# An antibody Fv against a bacterial nucleotidyl transferase domain

The surface covered by the starting antibody centred on a helix bearing both exposed leucines and polar side chains, with strands and loops alongside. It belonged to a bacterial polymerase nucleotidyl transferase domain-containing protein. All structures and binding effects described here came from computational prediction, not laboratory measurement.

Target sequence: MTKIEIITYLKNKKDEFYKKYGITALGLYGSYARDEATSNSDVDIFYERDKNFELQSGLDFLNIGEKLADELKVSKVDFVSLDYMNPIVKHYAKKDFIYV

Starting design: VH: DVQLQESGPSLVKPSQTLSLTCSVTGDSRAREFVSWIRKFPGNRLEYMGFVLYAGSAQYNPSLKSRISITRDTSKNQYYLDLNSVTTEDTATYYCANFLPGYWGQGTLVTVSA VL: DIVLTQSPATLSVTPGNSVSLSCRASQSVKNYLHWYQQKSHESPRLLIKYTTKRHSGIPSRFSGSGSGTDFTLSINSVETEDFGMYFCQQVNPNSATFGGGTKLEIK

A model of the two together, with the target as the first chain:
């Protein structure tokens, strides 16, 4: 799975994620965004969500990382909220952010 | 890296409200989702519900008339209120995050006259 | 409601032998099936997530298999610390439910 393939996939998911989960921002960061990924690298995906959006299914929302890992055919996807990311980690990770 | 700890009374009388607190320390991702699960005598587990860090909550339909799960983000605390308890609510109560499956130690609550 | 039926209710085994624990769902849960271990006086511990994926720090003697409605937790060469309760859990958009458990005990 290449950086471009991941970005294209996320672009195609953006409308669904907005309608289903209230996700207002979506993107890639980490080793895939830096072109440093190996076969063992996690895919790091960040998101923001409209806090006033009521989830129809919170349990479905919590499985997004695994659904993405299955569809991207990778072992692990980290699906991380920008609102709750450790501030120090967020500061350094911003350099890699690729919004879709 | 995540620690969850339940606190609250160990004995509650029937018809009262059971109120428990979950204190969360460690990685900020662990605070995105906190759930409550209880284990009855006889080893049956029941998922009670969850609250998101942003405040939205969802509940097991069997409990939704009497349960409230809330949080105070300034204290990193999450709360369970279960109204109108009966002896059938006697259980060990756990708070947890959903995957990677960090669980608190659990607290036994006995509902007895 | 999705019902998870675990069998057997109790499984007696001599340390060093291998065992398989069954979890059957009343309707398909795809791969959204998780396994937990709970020893006496301890909190549940996640073993296997999404049918086959070992959680961090879980020994390789634990493995999961299955799909849809039929799932198995396998323990190769049971060790004395493995005795206790084992629960399966499903998570679908509408519910999160646990099986009734299998007690693994020394023979």
């Amino acid at each position: 799975m290449t950086k471009i393939e991941i970005i294209t996939y996320l672009k195609n998911k953006k409308d669904e994620f907005y309608k289903k989960y209230g996700i207002t921002a979506l993107g890639l960061y980490g080793s895939y965004a830096r072109d440093e990924a190996t076969s063992n690298s996690d895919v790091d995906i960040f998101y923001e969500r409209d806090k006033n959006f009521e989830l129809q299914s919170g349990l479905d929302f919590l499985n997004i990382g695994e659904k993405l890992a299955d569809e991207l055919k990778v072992s692990k996807v980290d699906f991380v909220s920008l609102d709750y990311m450790n501030p120090i980690v967020k500061h350094y990770a911003k350099k890699d952010f690729i919004y879709v | 890296d995540v620690q969850l700890q339940e606190s609250g009374p160990s004995l509650v009388k029937p018809s009262q409200t059971l109120s428990l607190t979950c204190s969360v320390t460690g990685d900020s991702r662990a605070r995105e989702f906190v759930s409550w699960i209880r284990k009855f005598p006889g080893n049956r587990l029941e998922y009670m519900g969850f609250v998101l860090y942003a405040g939205s909550a969802q509940y097991n339909p069997s409990l939704k008339s009497r349960i409230s799960i809330t949080r105070d983000t300034s204290k990193n605390q999450y709360y369970l209120d279960l109204n109108s308890v009966t002896t059938e609510d006697t259980a060990t109560y756990y708070c947890a995050n959903f995957l990677p499956g960090y669980w608190g130690q659990g607290t036994l609550v006995t509902v007895s006259a | 409601d999705i019902v998870l039926t675990q069998s057997p209710a109790t499984l007696s085994v001599t340390p060093g032998n291998s065992v398989s624990l069954s979890c059957r769902a009343s309707q398909s849960v795809k791969n959204y099936l998780h396994w937990y271990q709970q020893k006496s006086h301890e909190s549940p511990r996640l073993l296997i997530k999404y049918t086959t994926k070992r959680h961090s720090g879980i020994p390789s003697r634990f493995s999961g298999s299955g799909s849809g409605t039929d799932f198995t937790l396998s323990i190769n060469s049971v060790e004395t610390e493995d005795f206790g309760m084992y629960f399966c859990q499903q998570v679908n958009p509408n519910s999160a439910t646990f099986g009734g458990g299998t007690k693994l005990e020394i023979k």

Antibody residues carry H: or L: for the heavy or light chain and are numbered sequentially along each, while target residues have no prefix. Each design was built on, and compared with, the baseline, meaning the best design up to that point.

## 1. L:N31K + L:V91I

L:Asn31 in CDR-L1 only grazed Glu66 and Asp70, while L:Val91 in CDR-L3 rested against Leu59. The predicted interface after these changes was more stable, and this design became the baseline.

L:Lys31 formed salt bridges with both acidic residues, and L:Ile91 reached Leu62 as well as Leu59. Charge pairing and fuller hydrophobic packing were both plausible causes, but neither change was tested alone.

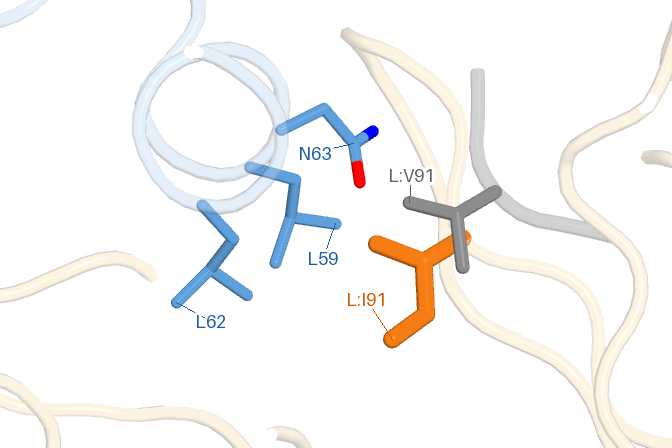
L:V91I beside Leu59, Leu62 and Asn63, with the old side chain gray, the new one orange and target residues blue. Each close-up shows one of several predicted models, with close polar atoms joined by dashes; some don't hold up in repeat predictions, and the text doesn't count them.

## 2. H:S28L + H:Y53F

H:Ser28 in CDR-H1 hydrogen-bonded to the backbone of Tyr84 and Asn86 and touched Met85. H:Tyr53 in CDR-H2 lay against Tyr84. The predicted affinity roughly equalled that of the baseline, which was retained.

Both new side chains merely brushed Tyr84. The contacts did not explain why losing the hydrogen bonds cost so little.

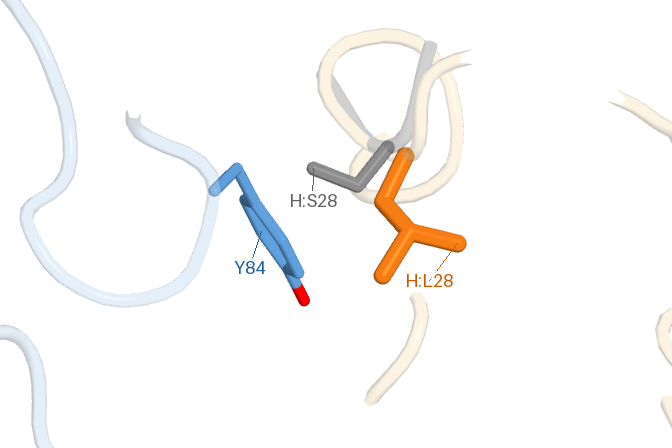
H:S28L near Tyr84, with the old binder laid onto the new pose.

## 3. L:Y50F

L:Tyr50 in CDR-L2 hydrogen-bonded to Asn63 and leaned on Glu66. There was reason to expect that removing its hydroxyl made binding weaker, and the change was dropped.

Phenylalanine kept the Glu66 contact but could not hydrogen-bond. L:Lys31 also lost its salt bridge to Glu66, and L:Tyr32 left Asn63, suggesting that the hydroxyl helped organize this polar patch.

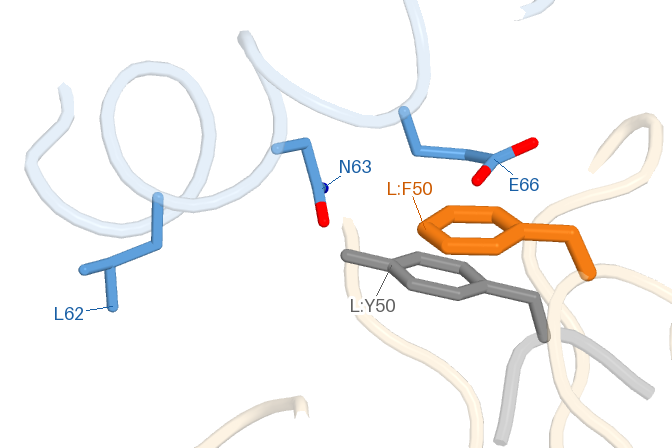
L:Y50F with Leu62, Asn63 and Glu66.

## 4. H:P100R

H:Pro100 in CDR-H3 had no consistent contact with the target. The modelled interface was more stable with arginine, and this design became the baseline.

H:Arg100 formed a salt bridge with Asp78, while H:Phe50 and H:Leu99 gained contact with Leu62, and H:Leu52 with Phe61. The benefit probably came from the new charge pair, perhaps helped by closer seating against the helix.

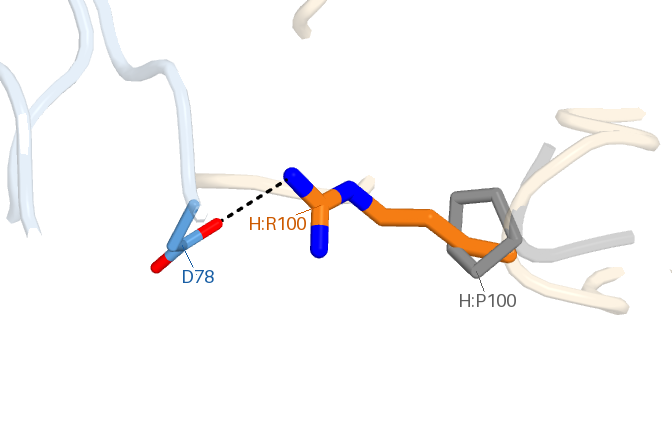
H:P100R and Asp78.

## 5. H:R29W

H:Arg29 in CDR-H1 formed a salt bridge with Asp78 and lay against Val80. The affinity predicted with tryptophan was about that of the baseline, so arginine stayed.

The indole touched Val80 and Tyr84. Added packing may have offset the lost charge pair, particularly with H:Arg100 available to partner Asp78.

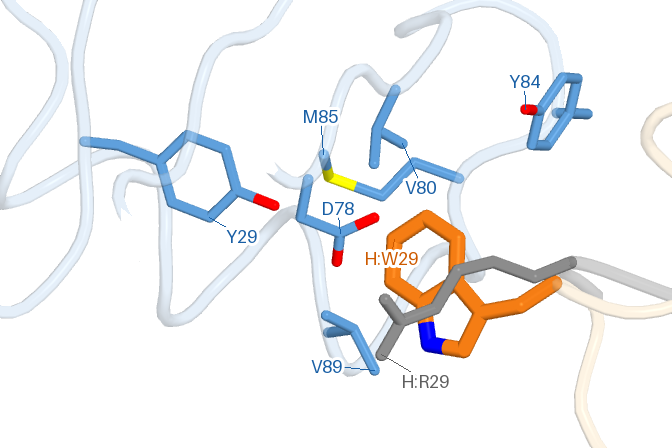
H:R29W among target residues including Asp78, Val80 and Tyr84.

## 6. H:F33L + H:F50S

H:Phe33 in CDR-H1 contacted Leu62, and H:Phe50 in CDR-H2 covered Gly58, Leu59 and Leu62. Binding was expected to be weaker with these smaller residues, and the pair was discarded.

H:Leu33 met Gly58 instead of Leu62, and H:Ser50 scarcely reached Leu59. New contacts from H:Leu52 and L:Ile91 apparently could not replace the aromatic cover, although the cost could not be divided between the changes.

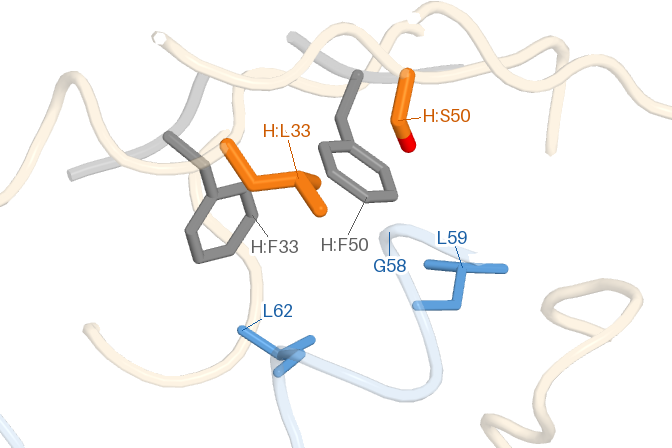
H:F33L + H:F50S with Gly58, Leu59 and Leu62.

## 7. H:S28L

In the current baseline, H:Ser28 still hydrogen-bonded to the backbone of Tyr84 and Asn86. With leucine introduced alone, the computed interface was less stable, and serine was kept.

H:Leu28 found no lasting contact, and H:Arg29 lost its salt bridge to Asp78, which H:Arg31 took up. Serine may have helped position the loop. Since the same change was tolerated in design 2, its cost seemed to depend on the surrounding sequence.

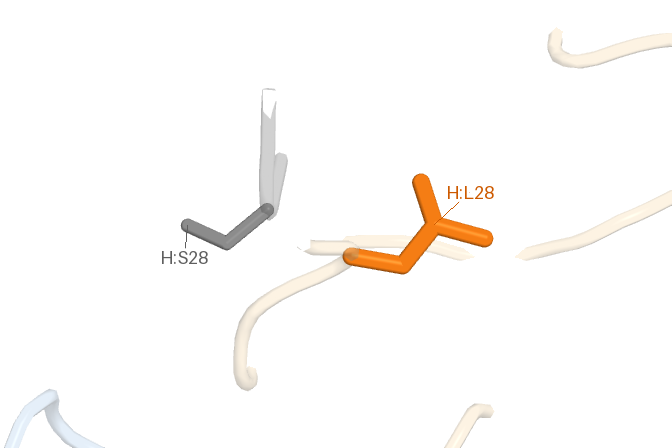
H:S28L with the old binder laid onto the new pose and no target residue close enough to draw.

## 8. H:L52F + H:Q58N

In CDR-H2, H:Leu52 touched Phe61, and H:Gln58 hydrogen-bonded to the backbone of Gly58 and Leu59. The predicted affinity was level with the baseline, and neither change was carried forward.

H:Phe52 spread across Leu55, Gly58, Phe61 and Leu62, whereas the shorter H:Asn58 touched Leu59 without hydrogen bonding. A gain in packing may have cancelled a polar loss.

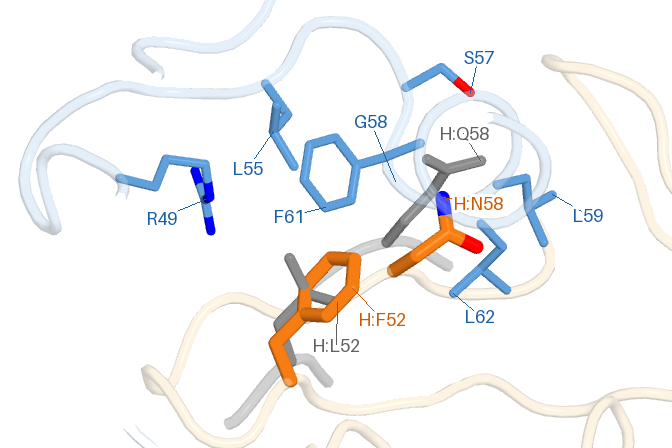
H:L52F + H:Q58N with target residues including Leu55, Gly58, Leu59, Phe61 and Leu62.

## 9. H:Y53I

H:Tyr53 rested against Asp83 and Tyr84. Isoleucine was expected to make binding neither stronger nor weaker, and the baseline stood.

H:Ile53 kept only the Tyr84 contact, which H:Ala54 now shared. Nonpolar contact seemed sufficient here, with no need for a ring or hydroxyl.

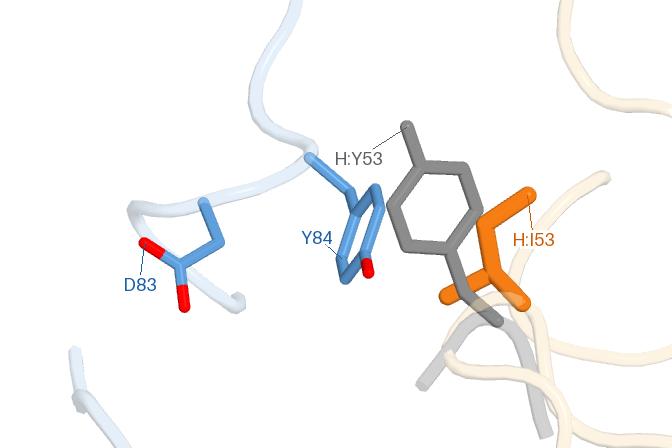
H:Y53I beside Asp83 and Tyr84.

## 10. H:E32Y + L:P93H

H:Glu32 in CDR-H1 lay against Tyr84, and the backbone of L:Pro93 in CDR-L3 hydrogen-bonded to Ser57. The modelled interface was about as stable as before, so neither change was adopted.

H:Tyr32 made no persistent contact, and L:His93 only skimmed Leu59. The original interactions were probably minor contributors.

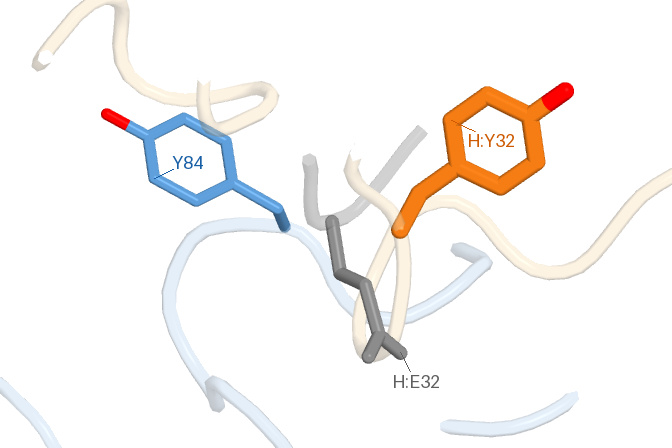
H:E32Y and Tyr84.

## 11. H:F33I

This design changed only H:Phe33, whose ring lay against Leu62. Its predicted affinity trailed that of the baseline, and phenylalanine was retained.

Isoleucine still touched Leu62, so a lost partner did not explain the result. A broad, flat ring may have filled this space better than a branched chain, consistent with design 6.

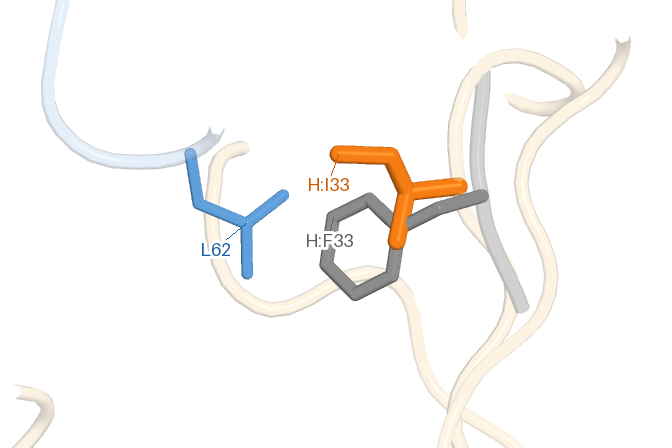
H:F33I against Leu62.

## 12. H:F33N + L:Y32R

H:Phe33 contacted Leu62, while L:Tyr32 in CDR-L1 leaned on Asn63. There was reason to expect much weaker binding from this pair, and it was rejected.

H:Asn33 remained beside Leu62, but L:Arg32 hardly met Asn63, and L:Lys31 no longer rested on Glu66. A polar amide probably suited the leucine poorly, though the arginine may also have contributed to the large loss.

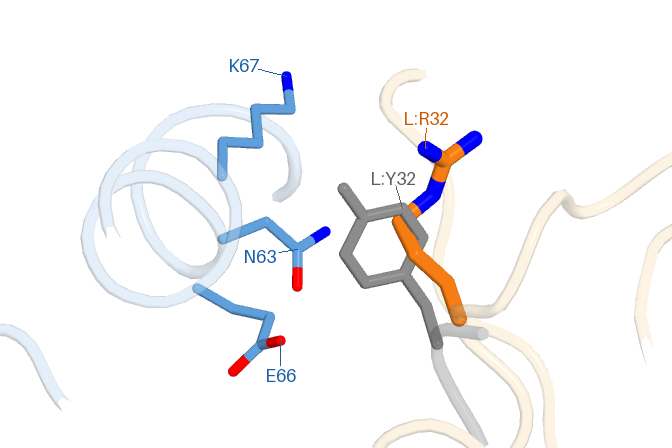
L:Y32R with Asn63, Glu66 and Lys67.

## 13. L:A96V

L:Ala96 in CDR-L3 made only glancing contact with Leu59. The predicted interface with valine was about as stable as before, and alanine stayed.

Valine settled against Leu59, while H:Ser56 lost a hydrogen bond to Arg49. The extra packing was perhaps too small to matter, or was offset by that loss.

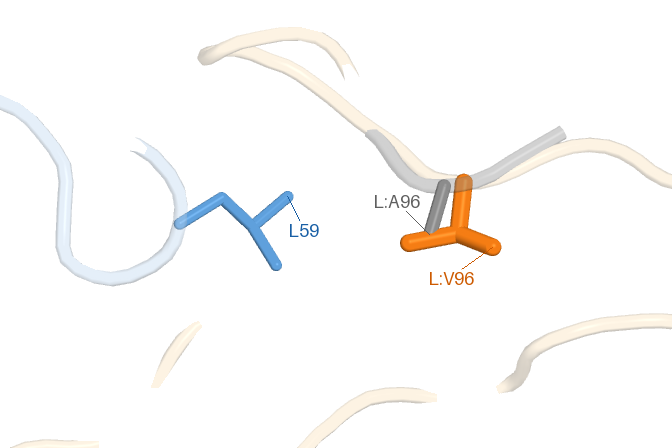
L:A96V beside Leu59.

## 14. H:Q58R + H:L99E

H:Gln58 hydrogen-bonded to the backbone of Gly58 and Leu59, and H:Leu99 in CDR-H3 touched Leu62. The predicted affinity fell far below that of the baseline, and both changes were dropped.

H:Arg58 turned to Glu54, forming a salt bridge, and hydrogen-bonded to the backbone of Leu55 and Gln56. H:Glu99 scarcely contacted Leu62, while H:Phe50 lost Leu62 and H:Leu52 lost Phe61. Placing a charge by the hydrophobic patch was a plausible cause, but the arginine could also have shifted the fit.

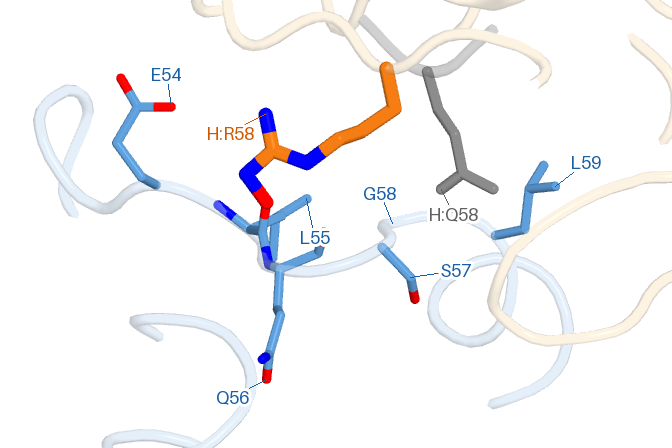
H:Q58R with target residues including Glu54, Leu55, Gln56, Gly58 and Leu59.

## 15. H:S56Y + L:P93K

H:Ser56 in CDR-H2 hydrogen-bonded to Arg49, and the backbone of L:Pro93 to Ser57. Binding was expected to be stronger after these changes, and the design became the baseline.

H:Tyr56 lay across Leu55 and Gly58, and H:Phe98 gained contact with Leu62. L:Lys93 only brushed Leu59. The new aromatic packing was the more obvious explanation, although no design separated the changes.

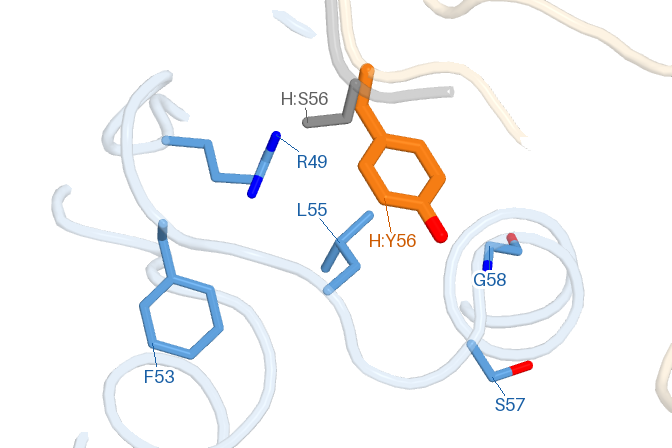
H:S56Y with target residues including Arg49, Leu55 and Gly58.

## 16. H:Y53F + H:G55R

H:Tyr53 contacted Asp83 and Tyr84, whereas nearby H:Gly55 had no regular partner. The computed stability of the interface was essentially unchanged, and the baseline was kept.

H:Phe53 touched Arg49, Leu55, Phe61 and Tyr84, but H:Arg55 found no partner either. H:Phe98 also left Leu62, so the contacts seemed to have been redistributed without net benefit.

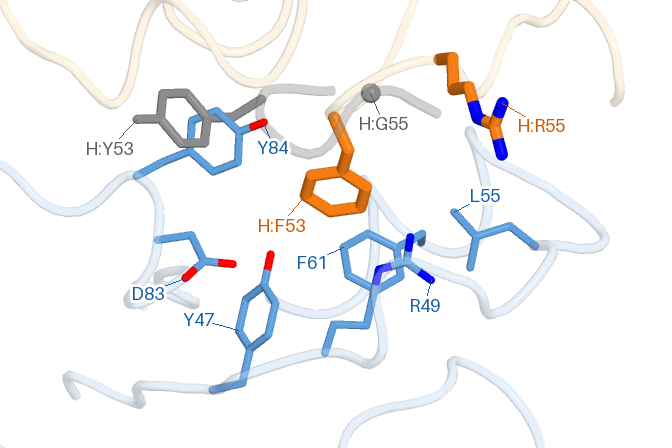
H:Y53F + H:G55R with target residues including Arg49, Leu55, Phe61 and Tyr84.

## 17. H:Y53F + H:L99M

H:Tyr53 lay against Asp83 and Tyr84, and H:Leu99 against Leu62. The predicted affinity roughly matched that of the baseline, which remained in place.

H:Phe53 kept both partners, and H:Met99 touched Leu62 and Asn63. Each replacement preserved the nonpolar surface of the original, which probably explained the tolerance.

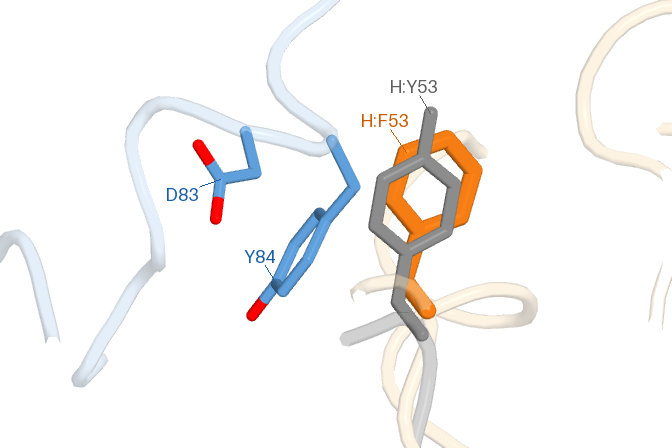
H:Y53F beside Asp83 and Tyr84.

## The resulting design

Design 15 was the best overall, carrying L:N31K + L:V91I + H:P100R + H:S56Y + L:P93K. It was predicted to bind far better than the starting antibody, and its interface was modelled with confidence.

Final sequence: VH: DVQLQESGPSLVKPSQTLSLTCSVTGDSRAREFVSWIRKFPGNRLEYMGFVLYAGYAQYNPSLKSRISITRDTSKNQYYLDLNSVTTEDTATYYCANFLRGYWGQGTLVTVSA VL: DIVLTQSPATLSVTPGNSVSLSCRASQSVKKYLHWYQQKSHESPRLLIKYTTKRHSGIPSRFSGSGSGTDFTLSINSVETEDFGMYFCQQINKNSATFGGGTKLEIK

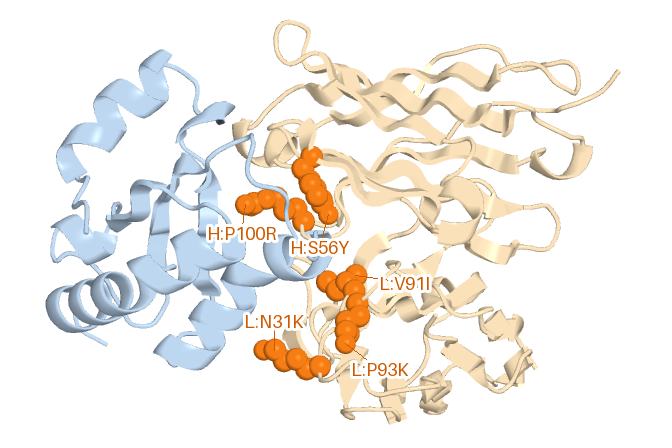
The final complex, with the target pale blue, the binder pale orange and side chains that differ from the start as orange spheres.

## What the predictions favored on this target

The predictions favored hydrophobic cover for the patch formed by Leu55, Gly58, Leu59, Phe61 and Leu62. H:Phe33, H:Phe50, H:Phe98 and H:Leu99 converged on Leu62, with H:Leu52 and H:Tyr56 extending the cover. The clearest requirement was at H:Phe33, where every design lacking the ring fared worse, including a single change to isoleucine.

Around that patch, the models favored positive side chains that actually reached a carboxylate: H:Arg100 at Asp78, despite nearby Lys76, and L:Lys31 at Glu66 and Asp70, though the lysine was introduced only in a pair. They also favored the hydroxyl of L:Tyr50 for Asn63 and, depending on context, H:Ser28 near the Tyr84 backbone. Positions H:29 and H:53 were more permissive, accepting other large hydrophobic residues without gain.

The predictions argued against shrinking the central aromatic side chains or placing polar or charged groups against Leu62. The largest predicted losses came from paired changes that did the latter, and in one of them a new salt bridge at the rim did not compensate.